# Tuning a minibinder against a colicin D C-terminal domain-containing protein

The target is a colicin D C-terminal domain-containing protein from Pseudomonadota, possibly just one domain of it.

Target sequence: MGLAGGINLYAYAPNPILWTDPLGLSACGVNFNKSQIQKKFKHAEDFGISGSANKQNFEAFEQAMKNHIELPTTVNISGTYRWKQDVIHYFDPKTGLNVMADKSGNFISGWKLSERQIADLVELGNVF

Starting binder, 64 residues: GPKEITRQQLIRIAALAMYKSDKFKNIKEIEKMIRKKLKKRGLHRKYLRVVLPLYLALVRRRRQ

Predicted complex (target, then binder):
């Protein structure tokens, strides 16, 4: 196929941008509100930011999550958070890291998902 | 609608396959996992032809 069966992989391997932007309205991207960054700073080590909760490290955490969203391995999954809130999951299967934004593009949270959370995201579209 | 829901499910299976790729010995084991997930979700087996290329594209990007 591409591997053995005569299937043209280029016909089945679309441009990832087309597969990773389900909203189509995010020309402005994700908005990282300052108070939400501070509230969620407890997850910063998952994104490589060590140290105290201060302005420099809040900015570093925000930038790391912005970089995460733009990684070529990050996929956009339309789903839910706690079965209740509709969100976009910016999930990188290389690392298990996930960043969530609501449908208006506002940052909610992000952390490195457990294997159970990844299974739930894939199976159900939901993160607990 | 229904086509978008299906597309999202296919992307999710490819992402899972990529996340677990280090646990599989070869591509046949990955294909088996993909077929199992398609069946579990009630999706036609023909969608292997979509999920497998997505998985391979993700694997290629991981190396960059």
């Amino acid at each position: 196929m591409g591997l053995a069966g005569g299937i043209n992989l280029y016909a089945y391997a679309p441009n990832p941008i087309l597969w990773t932007d389900p909203l189509g309205l995010s020309a402005c991207g994700v908005n990282f509100n300052k108070s939400q960054i501070q509230k969620k700073f407890k997850h910063a080590e998952d994104f490589g930011i060590s140290g105290s909760a201060n302005k420099q490290n809040f900015e570093a955490f925000e930038q790391a999550m912005k970089n995460h969203i733009e990684l070529p391995t990050t996929v956009n999954i339309s789903g839910t958070y706690r079965w209740k809130q509709d969100v976009i999951h910016y999930f990188d299967p290389k690392t298990g890291l996930n960043v969530m934004a609501d449908k208006s593009g506002n940052f909610i949270s992000g952390w490195k998902l457990s294997e159970r959370q990844i299974a739930d995201l894939v199976e159900l579209g939901n993160v607990f | 609608g229904p086509k978008e829901i299906t597309r999202q499910q296919l992307i999710r299976i490819a992402a899972l396959a990529m996340y677990k790729s280090d646990k599989f010995k070869n591509i046949k084991e990955i294909e088996k996992m993909i077929r199992k997930k398609l069946k579990k979700r009630g999706l036609h087996r023909k969608y292997l032809r979509v999920v497998l290329p997505l998985y391979l594209a993700l694997v290629r990007r991981r190396r960059q």

The site combines hydrophobic side chains, including target V75, I77, F91, P93 and V122, with accessible backbone and the acidic target residues E115 and E123. The binder's first helix covers the hydrophobic patch, its second meets target E123, and its third reaches target L9, P14 and P72. Every structure and outcome here is computed, not measured.

Each candidate mutates the incumbent, the best design so far. Residues belong to the binder unless marked as the target's.

## Q8T+V50K+L58H

After Q8T+V50K+L58H, does the binder bind more or less avidly? Less avidly, the prediction suggests. Q8 hydrogen-bonds to the backbone of target S78, which threonine may not reach. V50 and L58, which graze target Y12 and V75 respectively, both turn polar. The candidate cannot be placed reliably, and any of the mutations could be responsible.

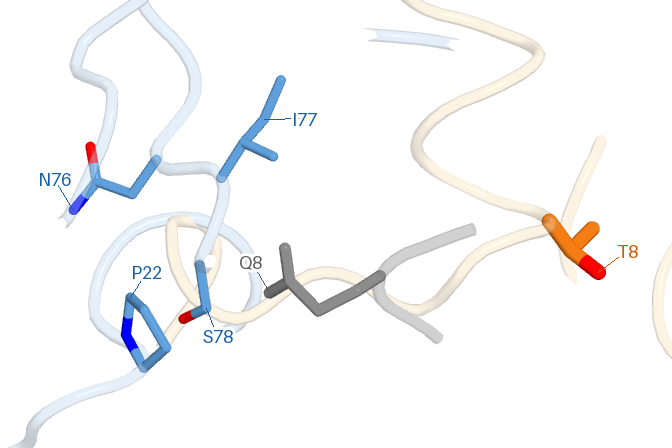
Q8T overlaid on the incumbent's pose near target I77 and S78, with the old side chain gray, the new one orange and target residues blue. Each close-up shows one of several predicted models, with close polar atoms joined by dashes; the discussion ignores those that don't recur across predictions.

## M18F+K37Y

Is binding enhanced by M18F+K37Y? No, predicted binding is diminished. M18 rests against target P93 and K94, where a rigid ring may fit poorly, and tyrosine cannot reproduce K37's salt bridge to target E123. No dependable binding arrangement emerges.

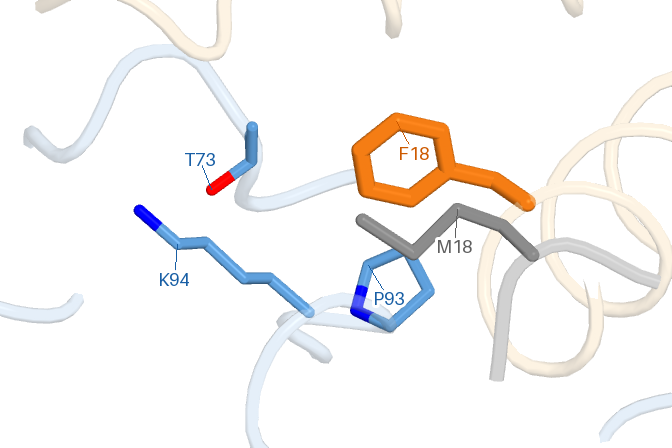
M18F beside target T73, P93 and K94.

## R7P+L58F

Is R7P+L58F a better, worse or equivalent binder? Worse, as modelled, and its placement is uncertain. R7 has no steady target contact, but proline could distort the first helix. Phenylalanine also adds bulk where L58 only brushes target T73 and V75.

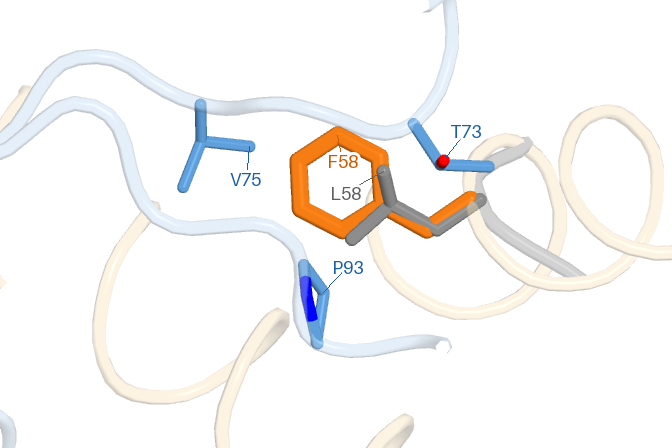
L58F overlaid on the incumbent's pose near target T73, V75 and P93.

## Y19R+K40N

Does Y19R+K40N improve affinity? No, predicted affinity drops. Y19 lies against target P93, E115 and I118, while K40 pairs with target E123. The new contacts are unresolved, but giving up both an aromatic ring and a salt bridge plausibly hurts.

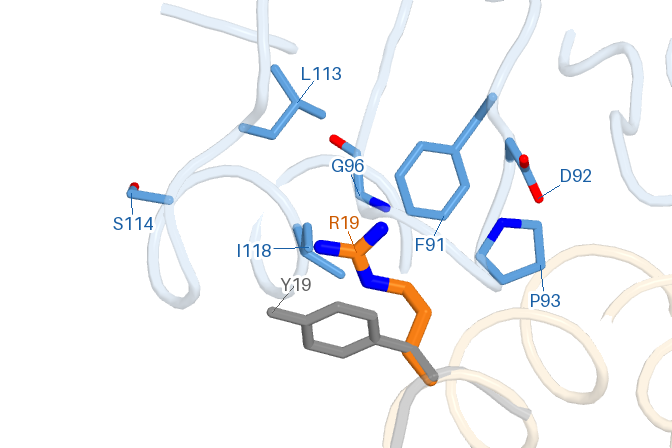
Y19R overlaid on the incumbent's pose near target F91, P93 and I118.

## V50Y+L58V

Does V50Y+L58V improve or worsen binding? It is predicted to worsen it. One lightly engaged side chain grows near target Y12, and another shrinks near target V75. Such slight contacts explain little about why the candidate finds no clear position.

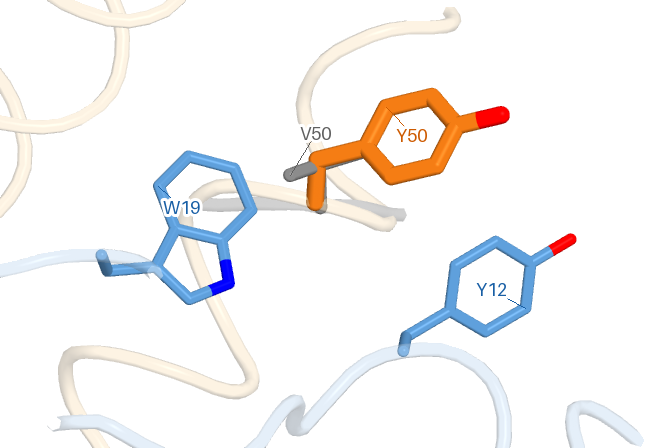
V50Y overlaid on the incumbent's pose near target Y12 and W19.

## R7P+I11H

How is binding affected by R7P+I11H? Negatively, by prediction, with no trustworthy placement. Histidine is a more polar partner for target V75 than I11 is, and proline again threatens the first helix. Their effects cannot be separated.

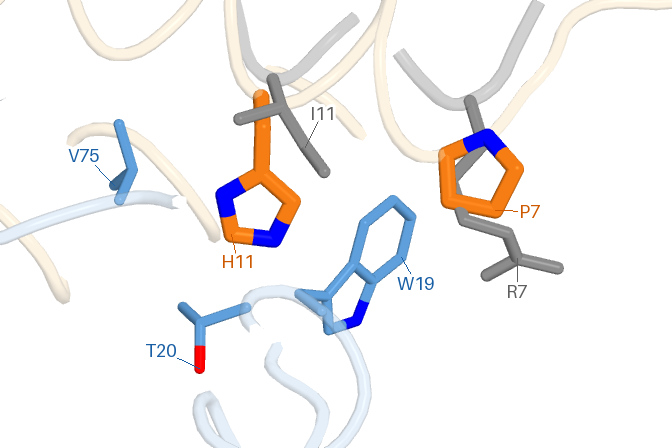
R7P+I11H overlaid on the incumbent's pose near target W19, T20 and V75.

## K40D+R49F

After K40D+R49F, is binding more or less avid? Less avid, as computed. Aspartate puts a negative charge where K40 pairs with target E123, probably turning attraction into repulsion. R49 only skims target I7, and the complex is too uncertain to show what phenylalanine does instead.

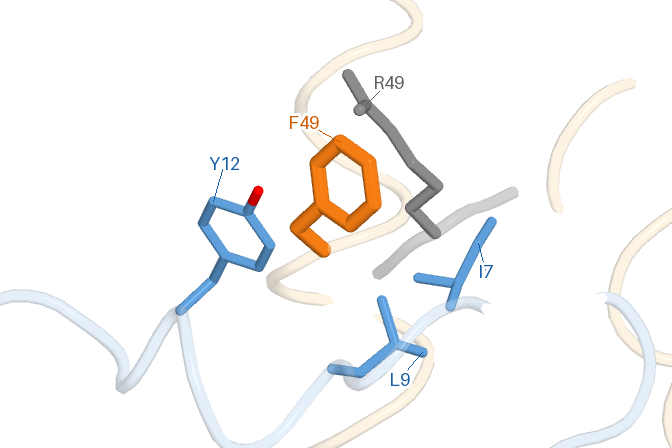
R49F beside target I7, L9 and Y12.

## L54A+A57E

Is binding enhanced by L54A+A57E? Yes, predicted binding is enhanced, and this candidate becomes the incumbent. Position 54 trades contact with target P14 for target W19, while E57 has no steady partner. Elsewhere, Q8 gains a hydrogen bond to the backbone of target N76 and contact with target I77, and R41 stops nestling against target V122. The smaller alanine may let the helices settle differently, though neither mutation is tested alone.

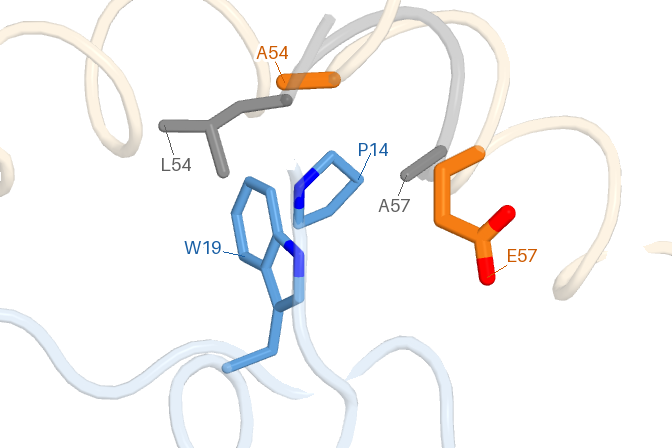
L54A+A57E with target P14 and W19.

## R7E+M18L+R62A

Is R7E+M18L+R62A better, worse or equivalent? It is a far better predicted binder, and all three mutations carry forward. The incumbent's R7 leans on target L18, which E7 only grazes. The binder's new L18 keeps contact with target P93 but releases target K94. A62 retains both the packing and the backbone hydrogen bond to target K94, so neither needs arginine. Trimming positive charge, notably beside that lysine, may help, but the contacts alone do not explain so large a gain.

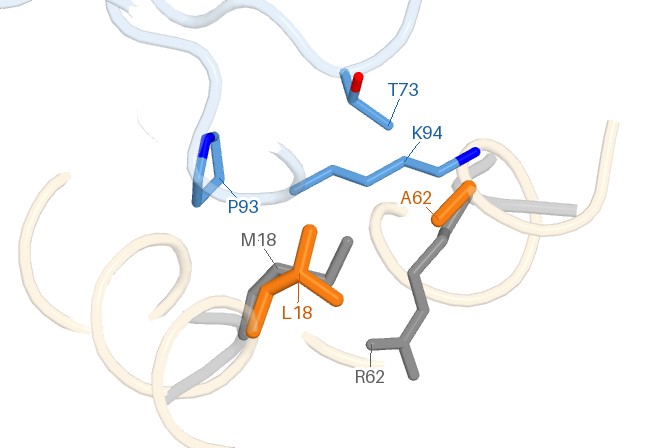
M18L+R62A with target T73, P93 and K94.

## R12W+A62Y

Does R12W+A62Y improve affinity? No, predicted affinity drops sharply, and the binding arrangement becomes unclear. R12 lies across target I77 and V122 and hydrogen-bonds to the backbone of target S78. Tryptophan probably cannot match that flexible stem and polar tip, while tyrosine at 62 may fit awkwardly beside target K94.

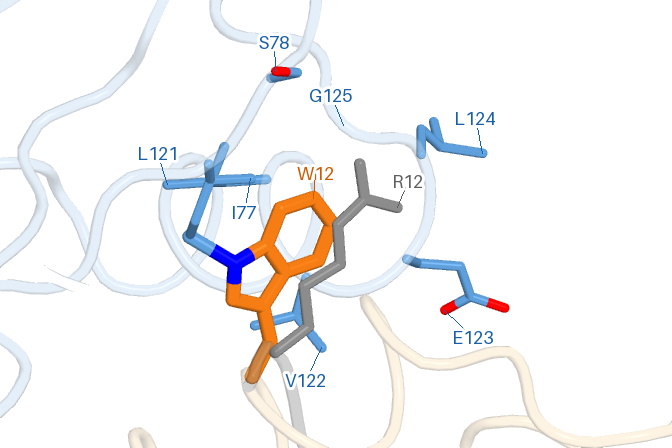
R12W with target I77, S78 and V122.

## R12I+H44L

Does R12I+H44L improve or worsen binding? It worsens modelled binding greatly, leaving no reliable complex. Isoleucine offers hydrophobic surface but lacks arginine's reach and side-chain hydrogen bonding. H44 sits in a loop without steady target contact, so losing R12 is the likelier cause, though unproven.

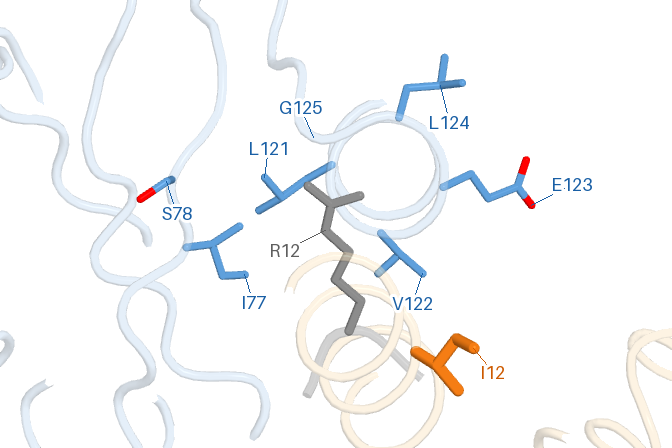
R12I with target I77, S78 and V122.

## Q8N+V50E

How is binding affected by Q8N+V50E? Very negatively, in the prediction. Q8 hydrogen-bonds to the backbone of target N76 and S78, and asparagine keeps the amide on a shorter arm. V50 now sits against target I7 and Y12, a hydrophobic setting that may penalize glutamate. With the placement unresolved, this candidate alone cannot assign blame.

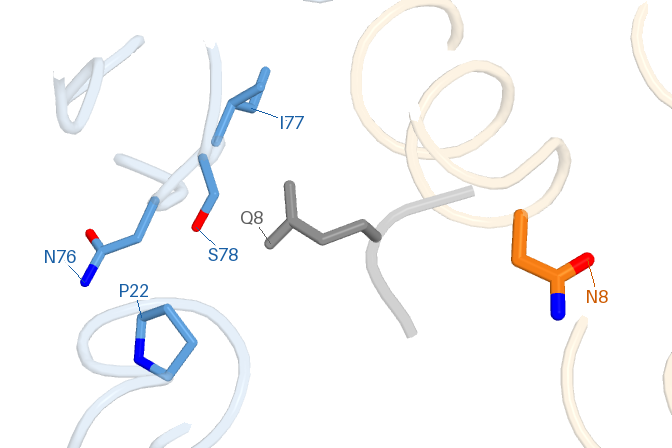
Q8N overlaid on the incumbent's pose near target N76, I77 and S78.

## A15V+K46L

After A15V+K46L, is binding more or less avid? Much less avid, by prediction, with no settled position. A15 fits against target P93, where branched valine may crowd the interface. K46 has no steady target contact, so any effect there is probably indirect.

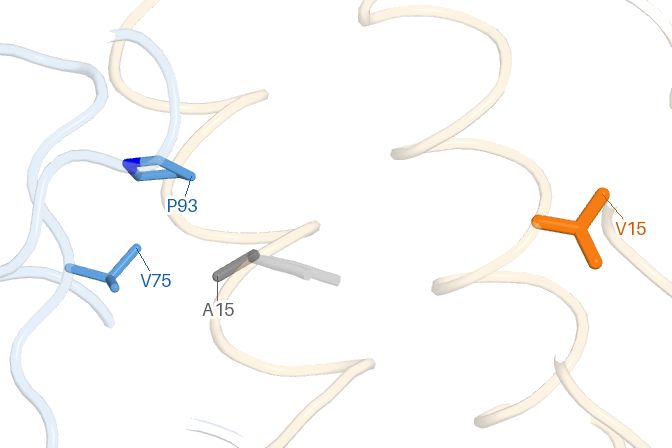
A15V overlaid on the incumbent's pose near target V75 and P93.

## Q8N+R41M

Is binding enhanced by Q8N+R41M? Yes, predicted binding is greatly enhanced, making this the incumbent. N8 keeps only the hydrogen bond to the backbone of target S78. M41 gives up arginine's hydrogen bond to target V122 and salt bridge to target E123, and instead lies against both residues.

Elsewhere, R12 gains a hydrogen bond to the backbone of target L121, A15 meets target F91, and Y19 hydrogen-bonds to target E115, while L10 leaves target W19. Methionine may suit a spot where K37 and K40 already supply charge, but the credit belongs to the pair. Since Q8N is tolerated here, V50E looks the likelier culprit in Q8N+V50E.

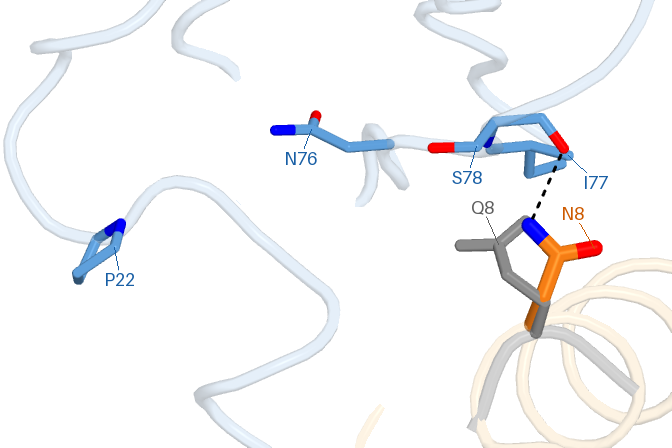
Q8N with target N76, I77 and S78.

## L10K+D22M+L48A

Is L10K+D22M+L48A better, worse or equivalent? Far worse, as modelled, and it cannot be positioned with confidence. L10 merely brushes target Y12, and D22 and L48 lack steady target contacts. The interface offers little explanation, though removing leucines might weaken the binder's own fold.

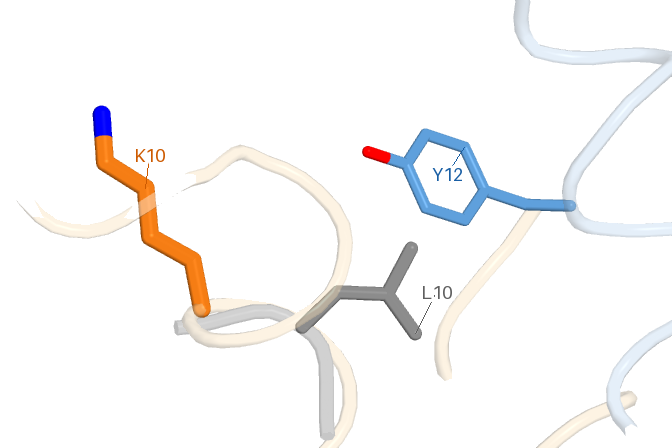
L10K overlaid on the incumbent's pose near target Y12.

## L10K+D22M

Does L10K+D22M improve affinity? No, predicted affinity drops. K10 loses the light touch on target Y12, M22 meets target K94, and the binder shifts. K20 gains a salt bridge to target E115, but E57 loses the contacts it has by now formed with target P16 and W19. The milder decline suggests that L48A adds harm in the previous candidate, perhaps by loosening the helical bundle.

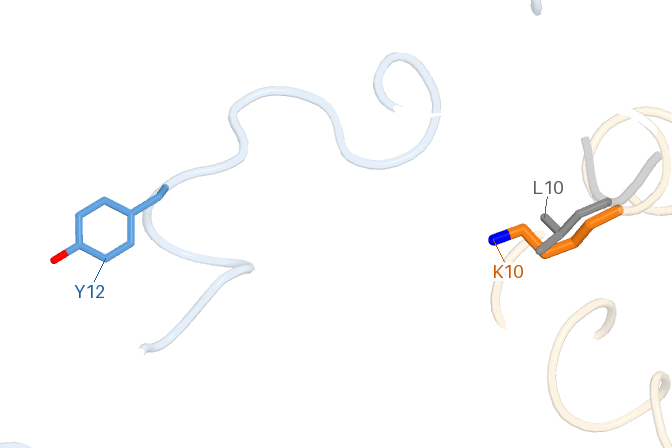
L10K with target Y12.

## K32E+K39R

Does K32E+K39R improve or worsen binding? It worsens predicted binding severely, leaving the complex ill-defined. Neither of these second-helix lysines steadily touches the target, so contacts do not explain the result. Altered charge interactions within the binder are one possibility.

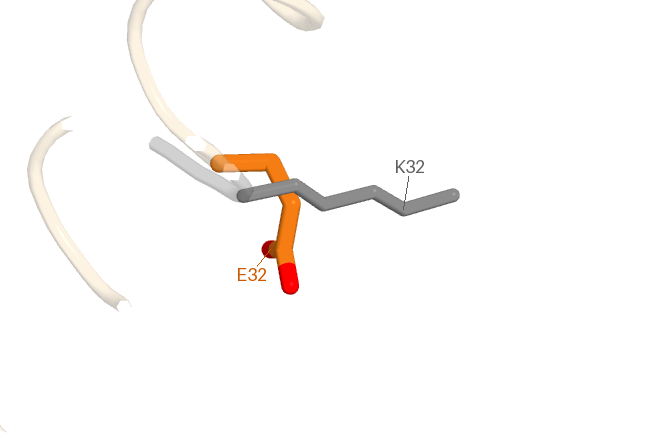
K32E, with no target residue close enough to draw.

## E4R+K40Q

How is binding affected by E4R+K40Q? Very negatively, as computed, without a dependable placement. E4, in a loop, only grazes target A4, whereas K40 both rests against target E123 and forms a salt bridge with it. Neutral glutamine cannot keep that charge pairing, though the reversal at position 4 may also matter.

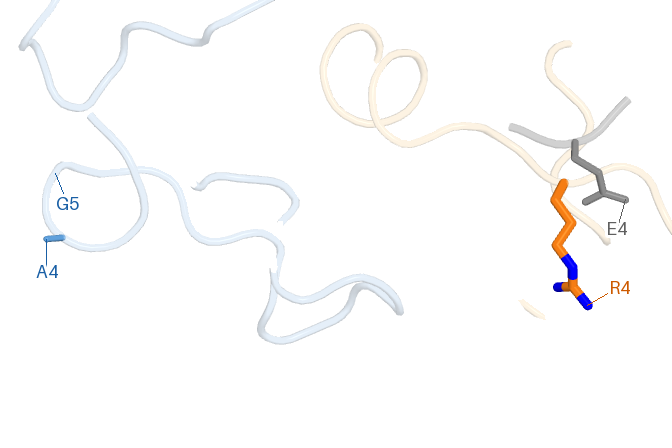
E4R with target A4 and G5.

## What this target wants

The best design overall carries R7E+Q8N+M18L+R41M+L54A+A57E+R62A. It is predicted to bind far better than the start, with a confidently modelled interface.

Final sequence: GPKEITENQLIRIAALALYKSDKFKNIKEIEKMIRKKLKKMGLHRKYLRVVLPAYLELVRRARQ

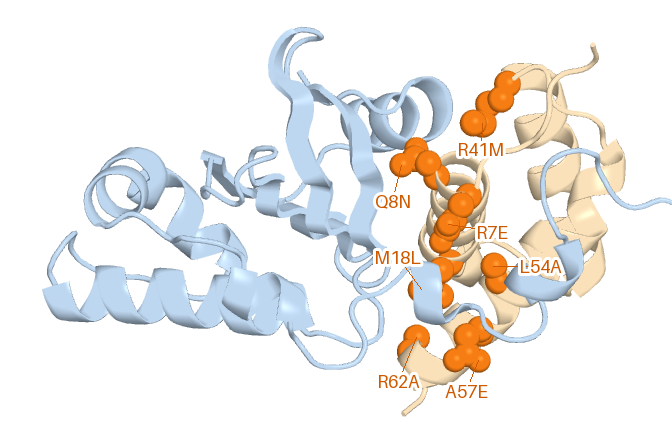
The final complex, with the target pale blue, the binder pale orange and side chains that differ from the start as orange spheres.

Because mutations come in groups, preferences at single positions are inferences. On the first helix, the predictions favor hydrophobic coverage: I11 against target W19 and V75, a small A15 against target F91 and P93, L16 against target V122, and L18 and aromatic Y19 against target P93. Polar groups complete the fit, with N8 bonding to the backbone of target S78, R12 to the backbone of target L121, V122 and E123, and Y19 to target E115.

On the second helix, they favor positive K37 and K40 beside target E123, with nonpolar M41 alongside. On the third, E57 and L58 cover target W19, R61 hydrogen-bonds to target T20 and P72, and alanine suffices at 62, whose backbone engages target K94.

The predictions disfavor candidates that put proline in the first helix, replace R12 or Y19, enlarge A15, or remove the lysines facing target E123. They also favor keeping V50 and L58, and leaving L48 intact even though it makes no steady contact with the target.